# The C82 loop of a thioredoxin-like protein as a minibinder site

## The site and the starting design

A single cysteine stands among the target residues that face the binder. It lies in an exposed loop, with small nonpolar residues before it and an arginine just after. The target is a thioredoxin-like protein from Oryzihumus leptocrescens, and the sequence used may be one domain of it.

Target sequence: MRSDDGRVTVELLVVRDCAHAEAAGIVLAHALAAEGLAPDFEVVLVDTAEQAQARRFVGSPSFVVDGRDLFESPDAVPGVACRVYGTARGLSGLPDESELRLALRAALED

The cysteine is C82. Around it the target offers two kinds of surface: nonpolar side chains, chiefly V77, V80, A81, V84 and L91, and stretches of loop backbone that can accept or donate hydrogen bonds. Charged and polar residues (D17, H20, D75, R83, R89) are scattered between them.

The binder is a 64-residue helical minibinder.

Starting design: SLSFEEEMEIIRELIKELFPEDPEQGQRLYVQLRSLAKKRGVSLEELKEAVYEQYEHYLKMKNQ

Structure prediction before any mutation:
Amino acid sequence: MRSDDGRVTVELLVVRDCAHAEAAGIVLAHALAAEGLAPDFEVVLVDTAEQAQARRFVGSPSFVVDGRDLFESPDAVPGVACRVYGTARGLSGLPDESELRLALRAALED
Amino acid sequence: SLSFEEEMEIIRELIKELFPEDPEQGQRLYVQLRSLAKKRGVSLEELKEAVYEQYEHYLKMKNQ
């Protein structure tokens, strides 16, 4: 789903002092550029349980496009927490860039 | 060798040991790891490594 003006809103949601925040921003910018998009996104701090619930934020970092988390987490409970991703090399605090690119493509599909 | 539930019980006990003052954070981690292990067939060693890595991140968060 796109915004009313046809632009895509990209947000990187993190907790304060997230160990992966810098790396997450780099991977997100690379993935956006690789998909032909401007590597622009908003960094959003999630400081409280209420903010996490309102955003359906399940852990830091989260990658959000037009208000929707790029990665499914059906069993996760929203909260101020760290997140674990599955990758080709095992469990990590970040997704692989290739997985992020696939998720971006899926989210941009009309 | 160990069943999936036996491995997850080991993980649950490790999380309890590391997160005694914050059972909610421990439970969030457990739920994520259980979900990933079901989907991907993650080894017990990989699960333990993820617990310790997430514990390190939790300590950084807690110190704020």

In its modelled complex, helix 2 and helix 3 face the target. On helix 2, the binder's Q25, R28 and Q32 hydrogen-bond to target backbone between V77 and V84, while L33 and L36 cover V84. On helix 3, A50 rests on L91, H57 on A19 and H20, and M61 on V15 and A81. R40, in the loop between these helices, reaches G86 and T87.

The structures and the outcomes alike are computed by a model that judges interfaces, not measured, and whether any of these designs really binds is unknown. Each mutant is compared with the running best, which at first is the starting design.

## Helix 2 and helix 3 over V84 and L91

The first change is L47I on helix 3, where the binder's L47 just grazes the target's L91. The mutant is predicted to bind more weakly, and the running best stays as it is. The model settles on no reliable placement for I47, so its contacts cannot be read. Leucine and isoleucine are equally nonpolar and equal in size, which leaves a difference in shape as the likely cause.

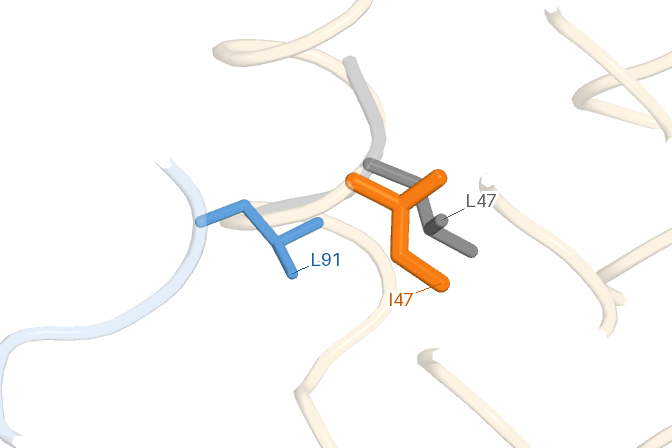
Close-up of L47I near the target's L91, with the old side chain gray, the new one orange and the target's residues blue. Only one of the repeated predictions is pictured each time, with dashes for its possible hydrogen bonds; the text goes by what most predictions agree on, which may be fewer bonds.

The next mutant, P23K/V31I, changes two positions on helix 2. P23 has no lasting contact with the target, and V31 lies against the target's D75. The pair is predicted to bind about as tightly as the running best, which is kept. K23 still finds no partner and I31 still lies against D75. Contacts that stay the same fit an outcome that stays the same.

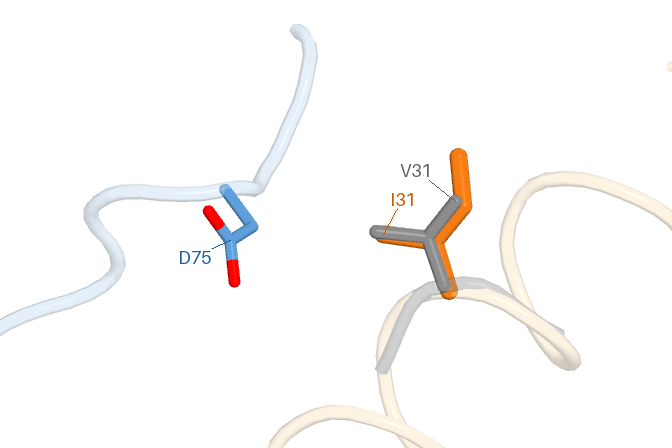
Close-up of V31I beside the target's D75.

L36D/E53M pairs a change on helix 2 with one on helix 3. L36 packs against the target's V84 and L91, and E53 only brushes H20. This mutant is predicted to bind far more weakly and is set aside. Neither new side chain has a dependable pose. A charged aspartate is probably a poor replacement for leucine between two nonpolar residues, although the share due to E53M is unknown.

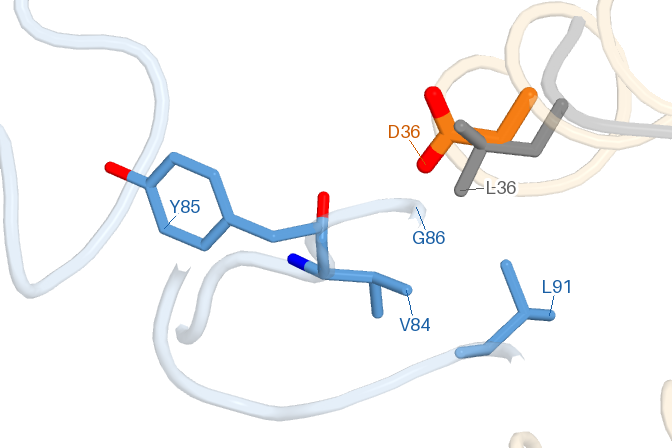
Close-up of L36D near the target's V84, Y85, G86 and L91.

In Q25E/L33S, both changes are on helix 2. Q25 hydrogen-bonds to the backbone of the target's V80 and covers A81, and L33 packs against V84. The prediction is again much weaker binding, and the running best is unchanged. The model gives no trustworthy position for E25 or S33. Serine offers V84 far less nonpolar surface than leucine does, which may explain part of the loss, but the two changes are not separated.

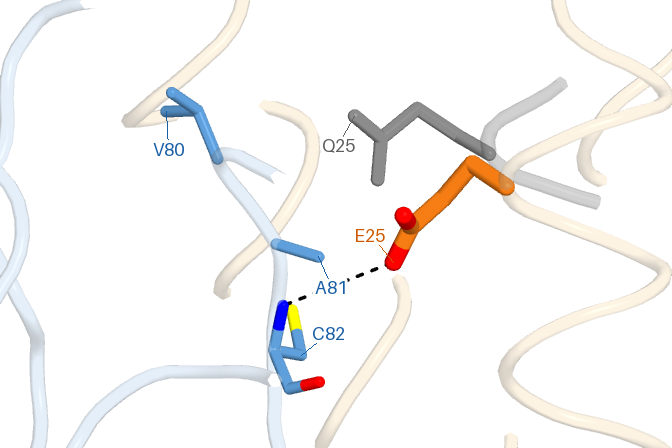
Close-up of Q25E near the target's V80, A81 and C82.

E46W/Q64Y puts two aromatic residues at the edges of the interface. E46, on helix 3, lightly touches the target's R89, G90 and L91, and Q64, at the end of the chain, lightly touches D17. The mutant is predicted to bind far more weakly, so neither change is kept. No reliable contacts can be read for W46 or Y64. Both side chains are much bulkier than the ones they replace, and one or both may simply not fit.

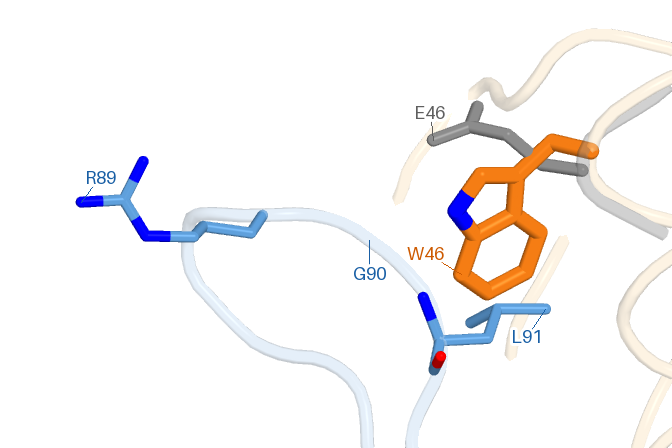
Close-up of E46W near the target's R89, G90 and L91, with the variant laid onto the earlier design's pose.

Q54D/Q64E turns two neutral amides into acids. Q54, on helix 3, packs against the target's V84, and Q64 grazes D17. This mutant is predicted to bind more weakly, and the running best stands. Again the modelled positions of the new side chains are too uncertain to interpret. A negative charge at position 64 would sit near the target's own negative D17, a plausible source of repulsion, but the effect of Q54D is mixed in with it.

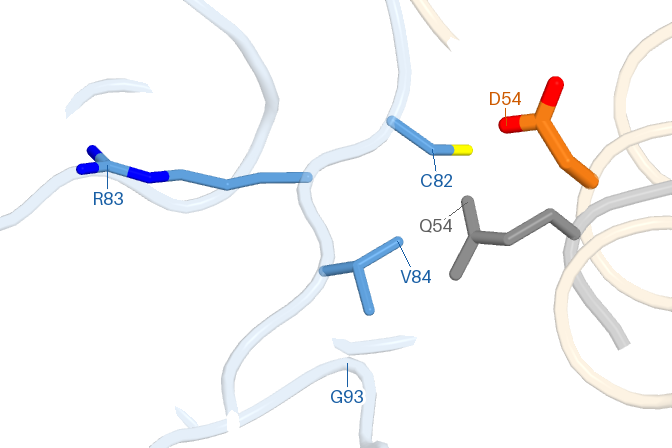
Close-up of Q54D near the target's C82, R83, V84 and G93.

## The R89 edge and the V77 backbone

E46Q is a single change on helix 3, at the position that lightly touches the target's R89, G90 and L91. The mutant is predicted to bind more tightly and becomes the running best, now carrying Q46. In the model Q46 hydrogen-bonds to the backbone of the target's R89, and the binder's Q54 gains a hydrogen bond to the backbone of R83. A neutral amide probably suits exposed backbone better here than a charged acid does.

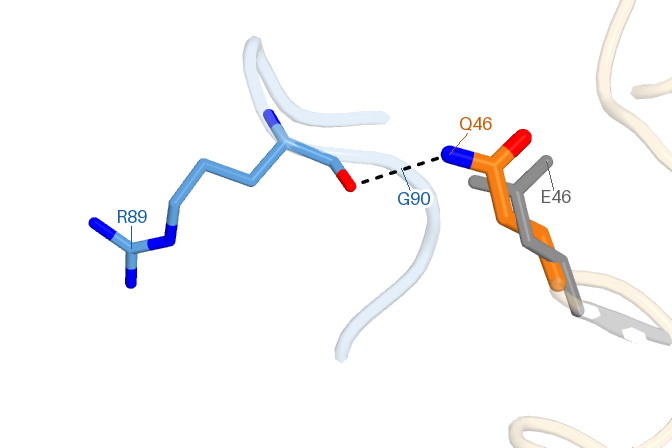
Close-up of E46Q near the target's R89 and G90.

R28H/Q54N shortens one side chain on each helix. R28 hydrogen-bonds to the backbone of the target's V77 and P78, while Q54 bonds to the backbone of R83 and packs against V84. The double mutant is predicted to bind more tightly, and both changes are carried forward. H28 now hydrogen-bonds to the backbone of V58 and packs against A81, whereas N54 keeps only light contact with C82 and V84. Histidine combines polarity with a flat ring, which may suit a place where backbone and a small nonpolar residue meet. The pair does not show how much N54 contributes.

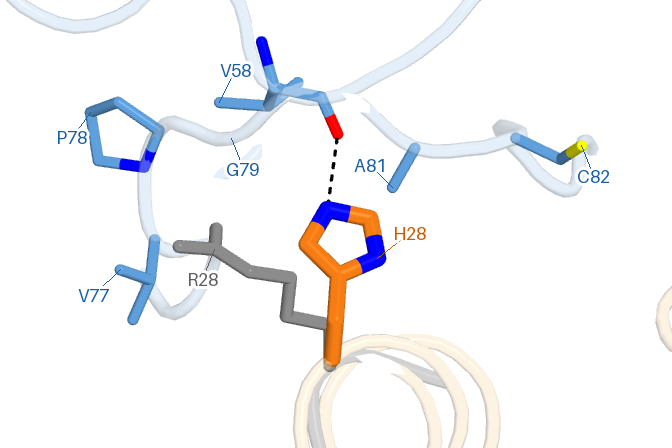
Close-up of R28H near the target's V58, V77, P78, G79, A81 and C82.

## Around D75, C82 and V84

S35I changes a helix 2 serine that lightly touches the target's D75. On its own, this change is predicted to weaken binding greatly, and S35 is retained. I35 has no placement firm enough to read. Isoleucine is larger than serine and has no polar group to offer a charged aspartate, which is the likely difficulty.

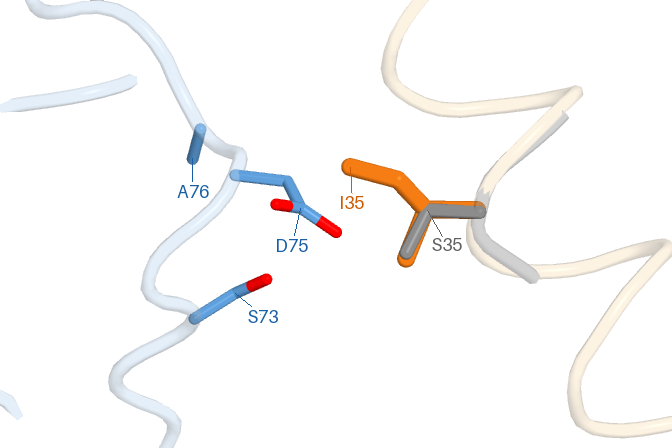
Close-up of S35I near the target's S73, D75 and A76.

E53N/N54S alters two neighbours on helix 3. E53 has no lasting contact in the running best, and N54 lightly touches the target's C82 and V84. Predicted binding is essentially level, and the running best keeps E53 and N54. N53 makes no steady contact either, and S54 touches the same two residues as lightly as N54 did. One small polar side chain seems to stand in for another where contact is this slight.

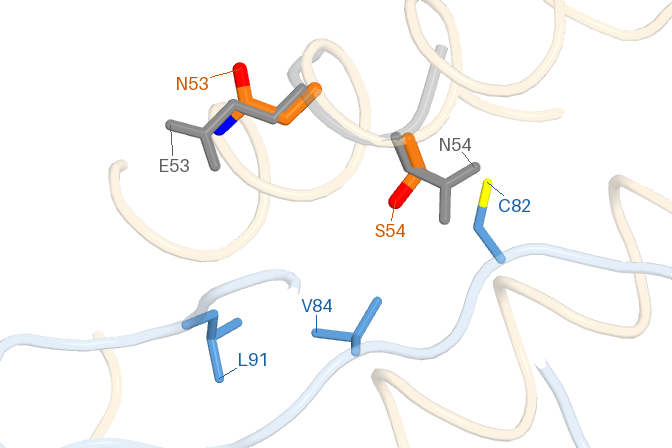
Close-up of N54S and E53N near the target's C82, V84 and L91.

L47F returns to the helix 3 leucine that grazes the target's L91. The mutant is predicted to bind more weakly, and L47 stays. F47 actually packs against L91 more fully than leucine did, so the contacts do not explain the loss. The bulk of the ring may cost something elsewhere, but the model does not show where.

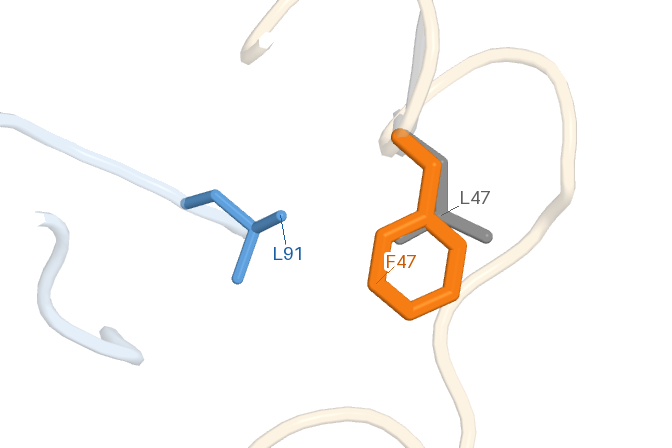
Close-up of L47F beside the target's L91.

L29F/E53N joins a helix 2 change to one on helix 3. L29 lightly touches the target's V84, and E53 has no steady partner. The prediction is far weaker binding, and the running best is unchanged. F29 packs against V84, but the binder's L33 loses its own packing there, while N53 still contacts nothing lasting. The larger ring may crowd L33 off V84. E53N also occurs in the mutant with N54S, whose prediction is level, so suspicion falls more on L29F, without proof.

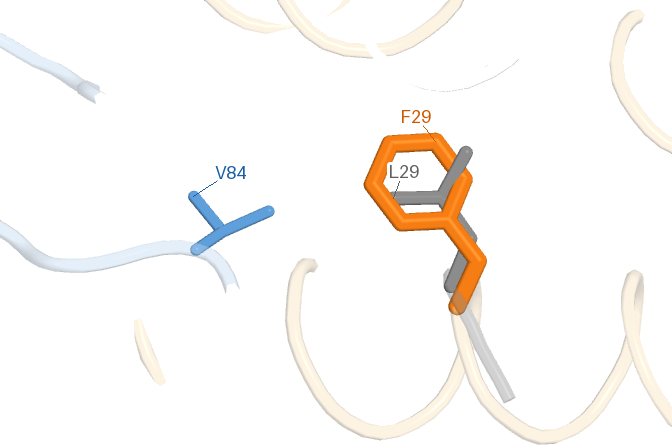
Close-up of L29F beside the target's V84.

Y30M/V31I changes adjacent residues on helix 2. Y30 has no steady target contact, and V31 lies against the target's D75. The mutant is predicted to bind more tightly, and M30 and I31 both enter the running best. I31 now packs against V77, and the binder's S35 gains a hydrogen bond to D75. Nonpolar isoleucine is a natural match for valine. Still, V31I with P23K made no difference in the earlier background, so the gain may depend on M30, which touches nothing on the target, or on the changes already carried.

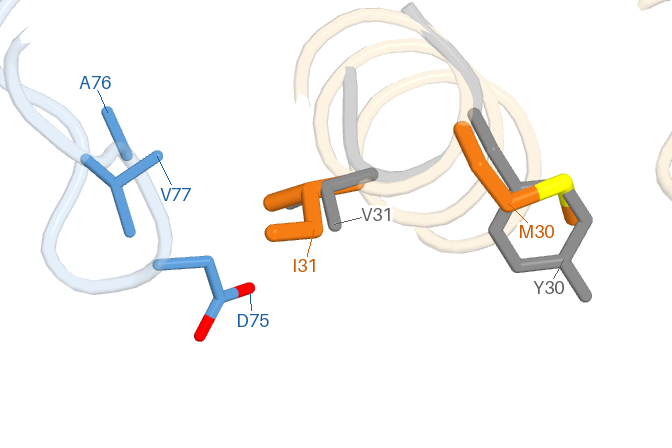
Close-up of V31I and Y30M near the target's D75, A76 and V77.

## L91, G93 and H20

Q25I/E53F places nonpolar side chains on both helices. Q25 hydrogen-bonds to the backbone of the target's V80 and packs against A81, and E53 lightly touches L91. This mutant is predicted to bind more weakly, and both original residues stay. I25 has no lasting contact. F53 packs against C82, V84, S92 and G93, but the binder's H57 loses H20. Isoleucine's side chain cannot hydrogen-bond to backbone, a likely part of the cost, and the broad new contacts of F53 do not make up for the whole.

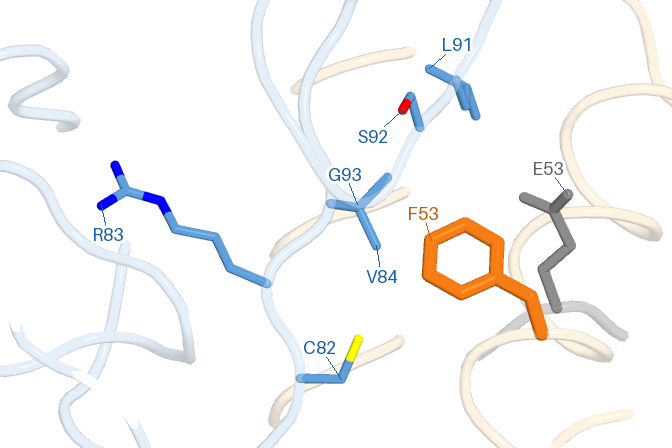
Close-up of E53F near the target's C82, R83, V84, L91, S92 and G93.

E7V lies on helix 1, where E7 makes no steady contact with the target. Predicted binding is much the same, and E7 is kept. V7 contacts nothing lasting either, as expected for a position away from the interface.

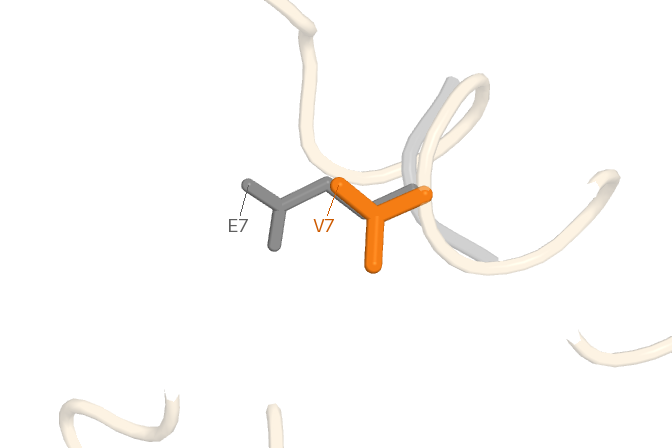
Close-up of E7V, with no target residue close enough to be drawn.

I15V/H57D combines a helix 1 change with one on helix 3. I15 has no steady target contact, while H57 packs against the target's A19, H20 and C82 and hydrogen-bonds to H20. The mutant is predicted to bind more tightly, so V15 and D57 join the running best. D57 keeps the hydrogen bond to H20 and its packing on H20 and C82. Nearby, the binder's E53 gains a hydrogen bond to the backbone of G93, K60 packs against A19 and M61 reaches C82, though L33 loses its firm packing on V84. Aspartate's negative charge may suit a histidine, which can be positive. V15 touches nothing on the target, but its share is not isolated.

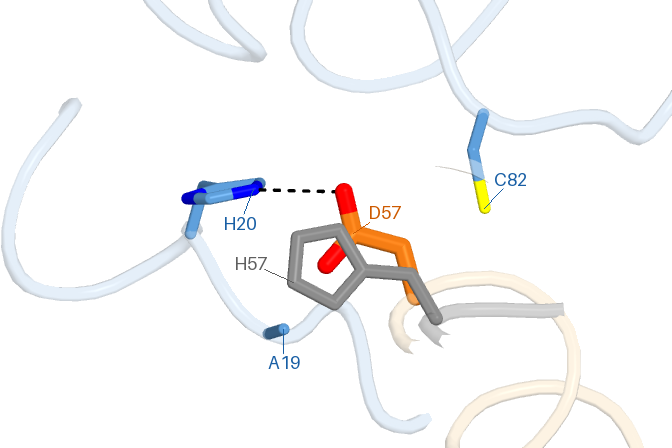
Close-up of H57D near the target's A19, H20 and C82.

## From V84 to the T87 turn

L33Y/E53M changes helix 2 and helix 3 together. L33 lightly touches the target's V84 and L91, and E53 hydrogen-bonds to the backbone of G93. The mutant is predicted to bind far more weakly, and the running best stands. Y33 packs against V84 and M53 against S92 and G93, yet the binder's Q46 and N54 lose their hydrogen bonds to the backbone of R89 and C82, and D57 loses its packing on C82. Methionine's side chain cannot replace the hydrogen bond of E53, so added packing probably comes at the price of polar contacts.

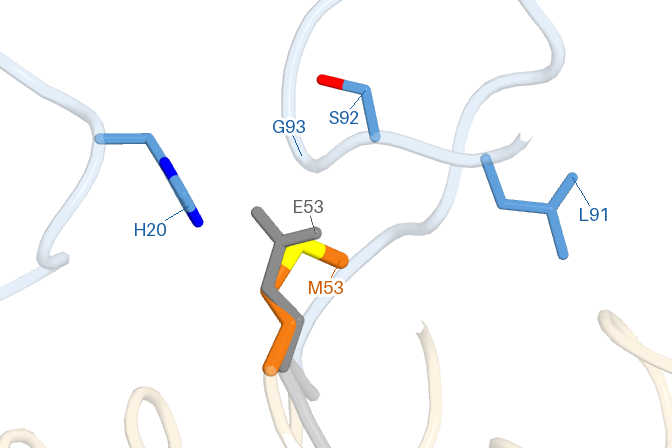
Close-up of E53M near the target's H20, L91, S92 and G93.

S35H/R40Y alters the end of helix 2 and the loop after it. S35 hydrogen-bonds to the target's D75 and packs against it; R40 packs against G86 and T87 and bonds to the backbone of T87. Predicted binding falls greatly, and neither change is kept. H35 turns to P74, and Y40 keeps G86 but loses T87. The binder's I31 gains D75, while Q32 loses its packing on V84 and E53 and N54 lose their backbone hydrogen bonds. Histidine is much larger than serine, which may be why the contact with D75 is lost; R40Y could matter as much.

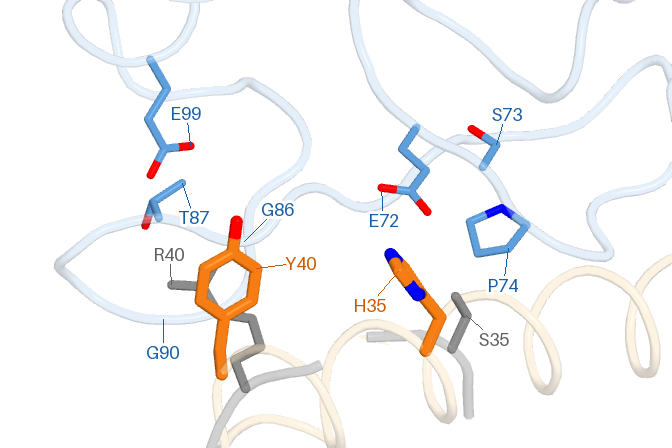
Close-up of R40Y and S35H near the target's E72, S73, P74, G86, T87, G90 and E99.

L33N/L47M changes two leucines, one on each helix. L33 lightly touches the target's V84 and L91, and L47 lightly touches L91. The mutant is predicted to bind far more weakly, and both leucines remain. The model offers no dependable pose for N33 or M47. Polar asparagine is an unlikely match for V84 and L91, though the pair leaves the blame undivided.

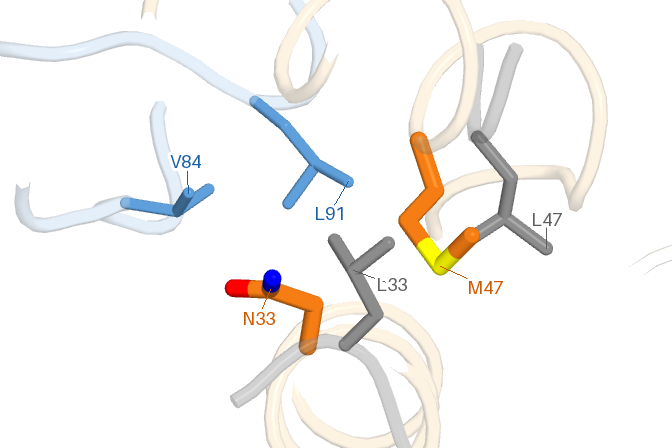
Close-up of L33N and L47M near the target's V84 and L91, with the variant laid onto the earlier design's pose.

## What this target wants from a binder

The overall best is the mutant that adds I15V/H57D to E46Q, R28H/Q54N and Y30M/V31I. It is predicted to bind far more tightly than the starting design, with a confidently modelled interface.

Final design: SLSFEEEMEIIRELVKELFPEDPEQGQHLMIQLRSLAKKRGVSLEQLKEAVYENYEDYLKMKNQ

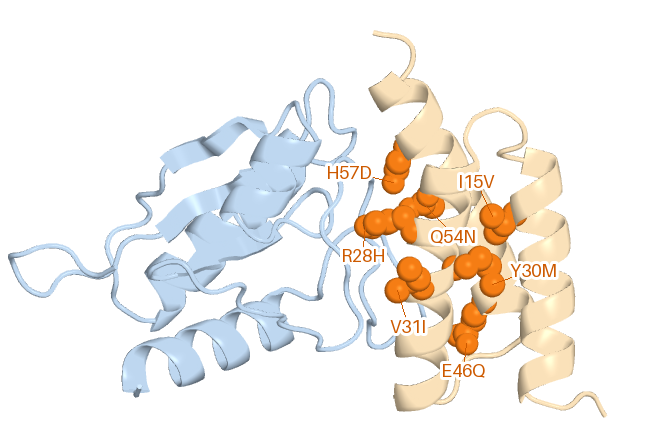
The whole final complex, with the target pale blue, the binder pale orange and the side chains that differ from the start shown as orange spheres.

The predictions favor a nonpolar core ringed by side chains that hydrogen-bond to the target's loop backbone. In the core, the binder's L36 covers V84, Y85 and L91, V42 and A50 rest on L91, and M61 covers V15, V80, A81 and C82. Leucine is also favored at 33 and 47, even though its contacts there are light. Both single changes at 47 are predicted to weaken binding; every change at 33 and the one at 36 came with a partner, so those lessons are less certain.

Around the core, neutral polar side chains do much of the work. Q25 and Q32 hold the backbone between V80 and V84, H28 that of V58 and V77, and N54 that of C82. Q46 reaches the backbone of R89, and its benefit is the clearest, since E46Q was tried alone. R40 serves T87. At 35, a small serine beside D75 is strongly favored over isoleucine.

Acids need the right neighbour. D57 beside H20 and E53 at the G93 backbone belong to the best design, whereas acids at 25, 54 and 64 appear only in mutants with weaker predictions, always in pairs. Bulk deserves the same caution: F47 gains contact with L91 and is still predicted to bind more weakly. What to avoid, then, is trading a well-placed polar contact for a larger greasy one, or judging a change only by how much surface it touches.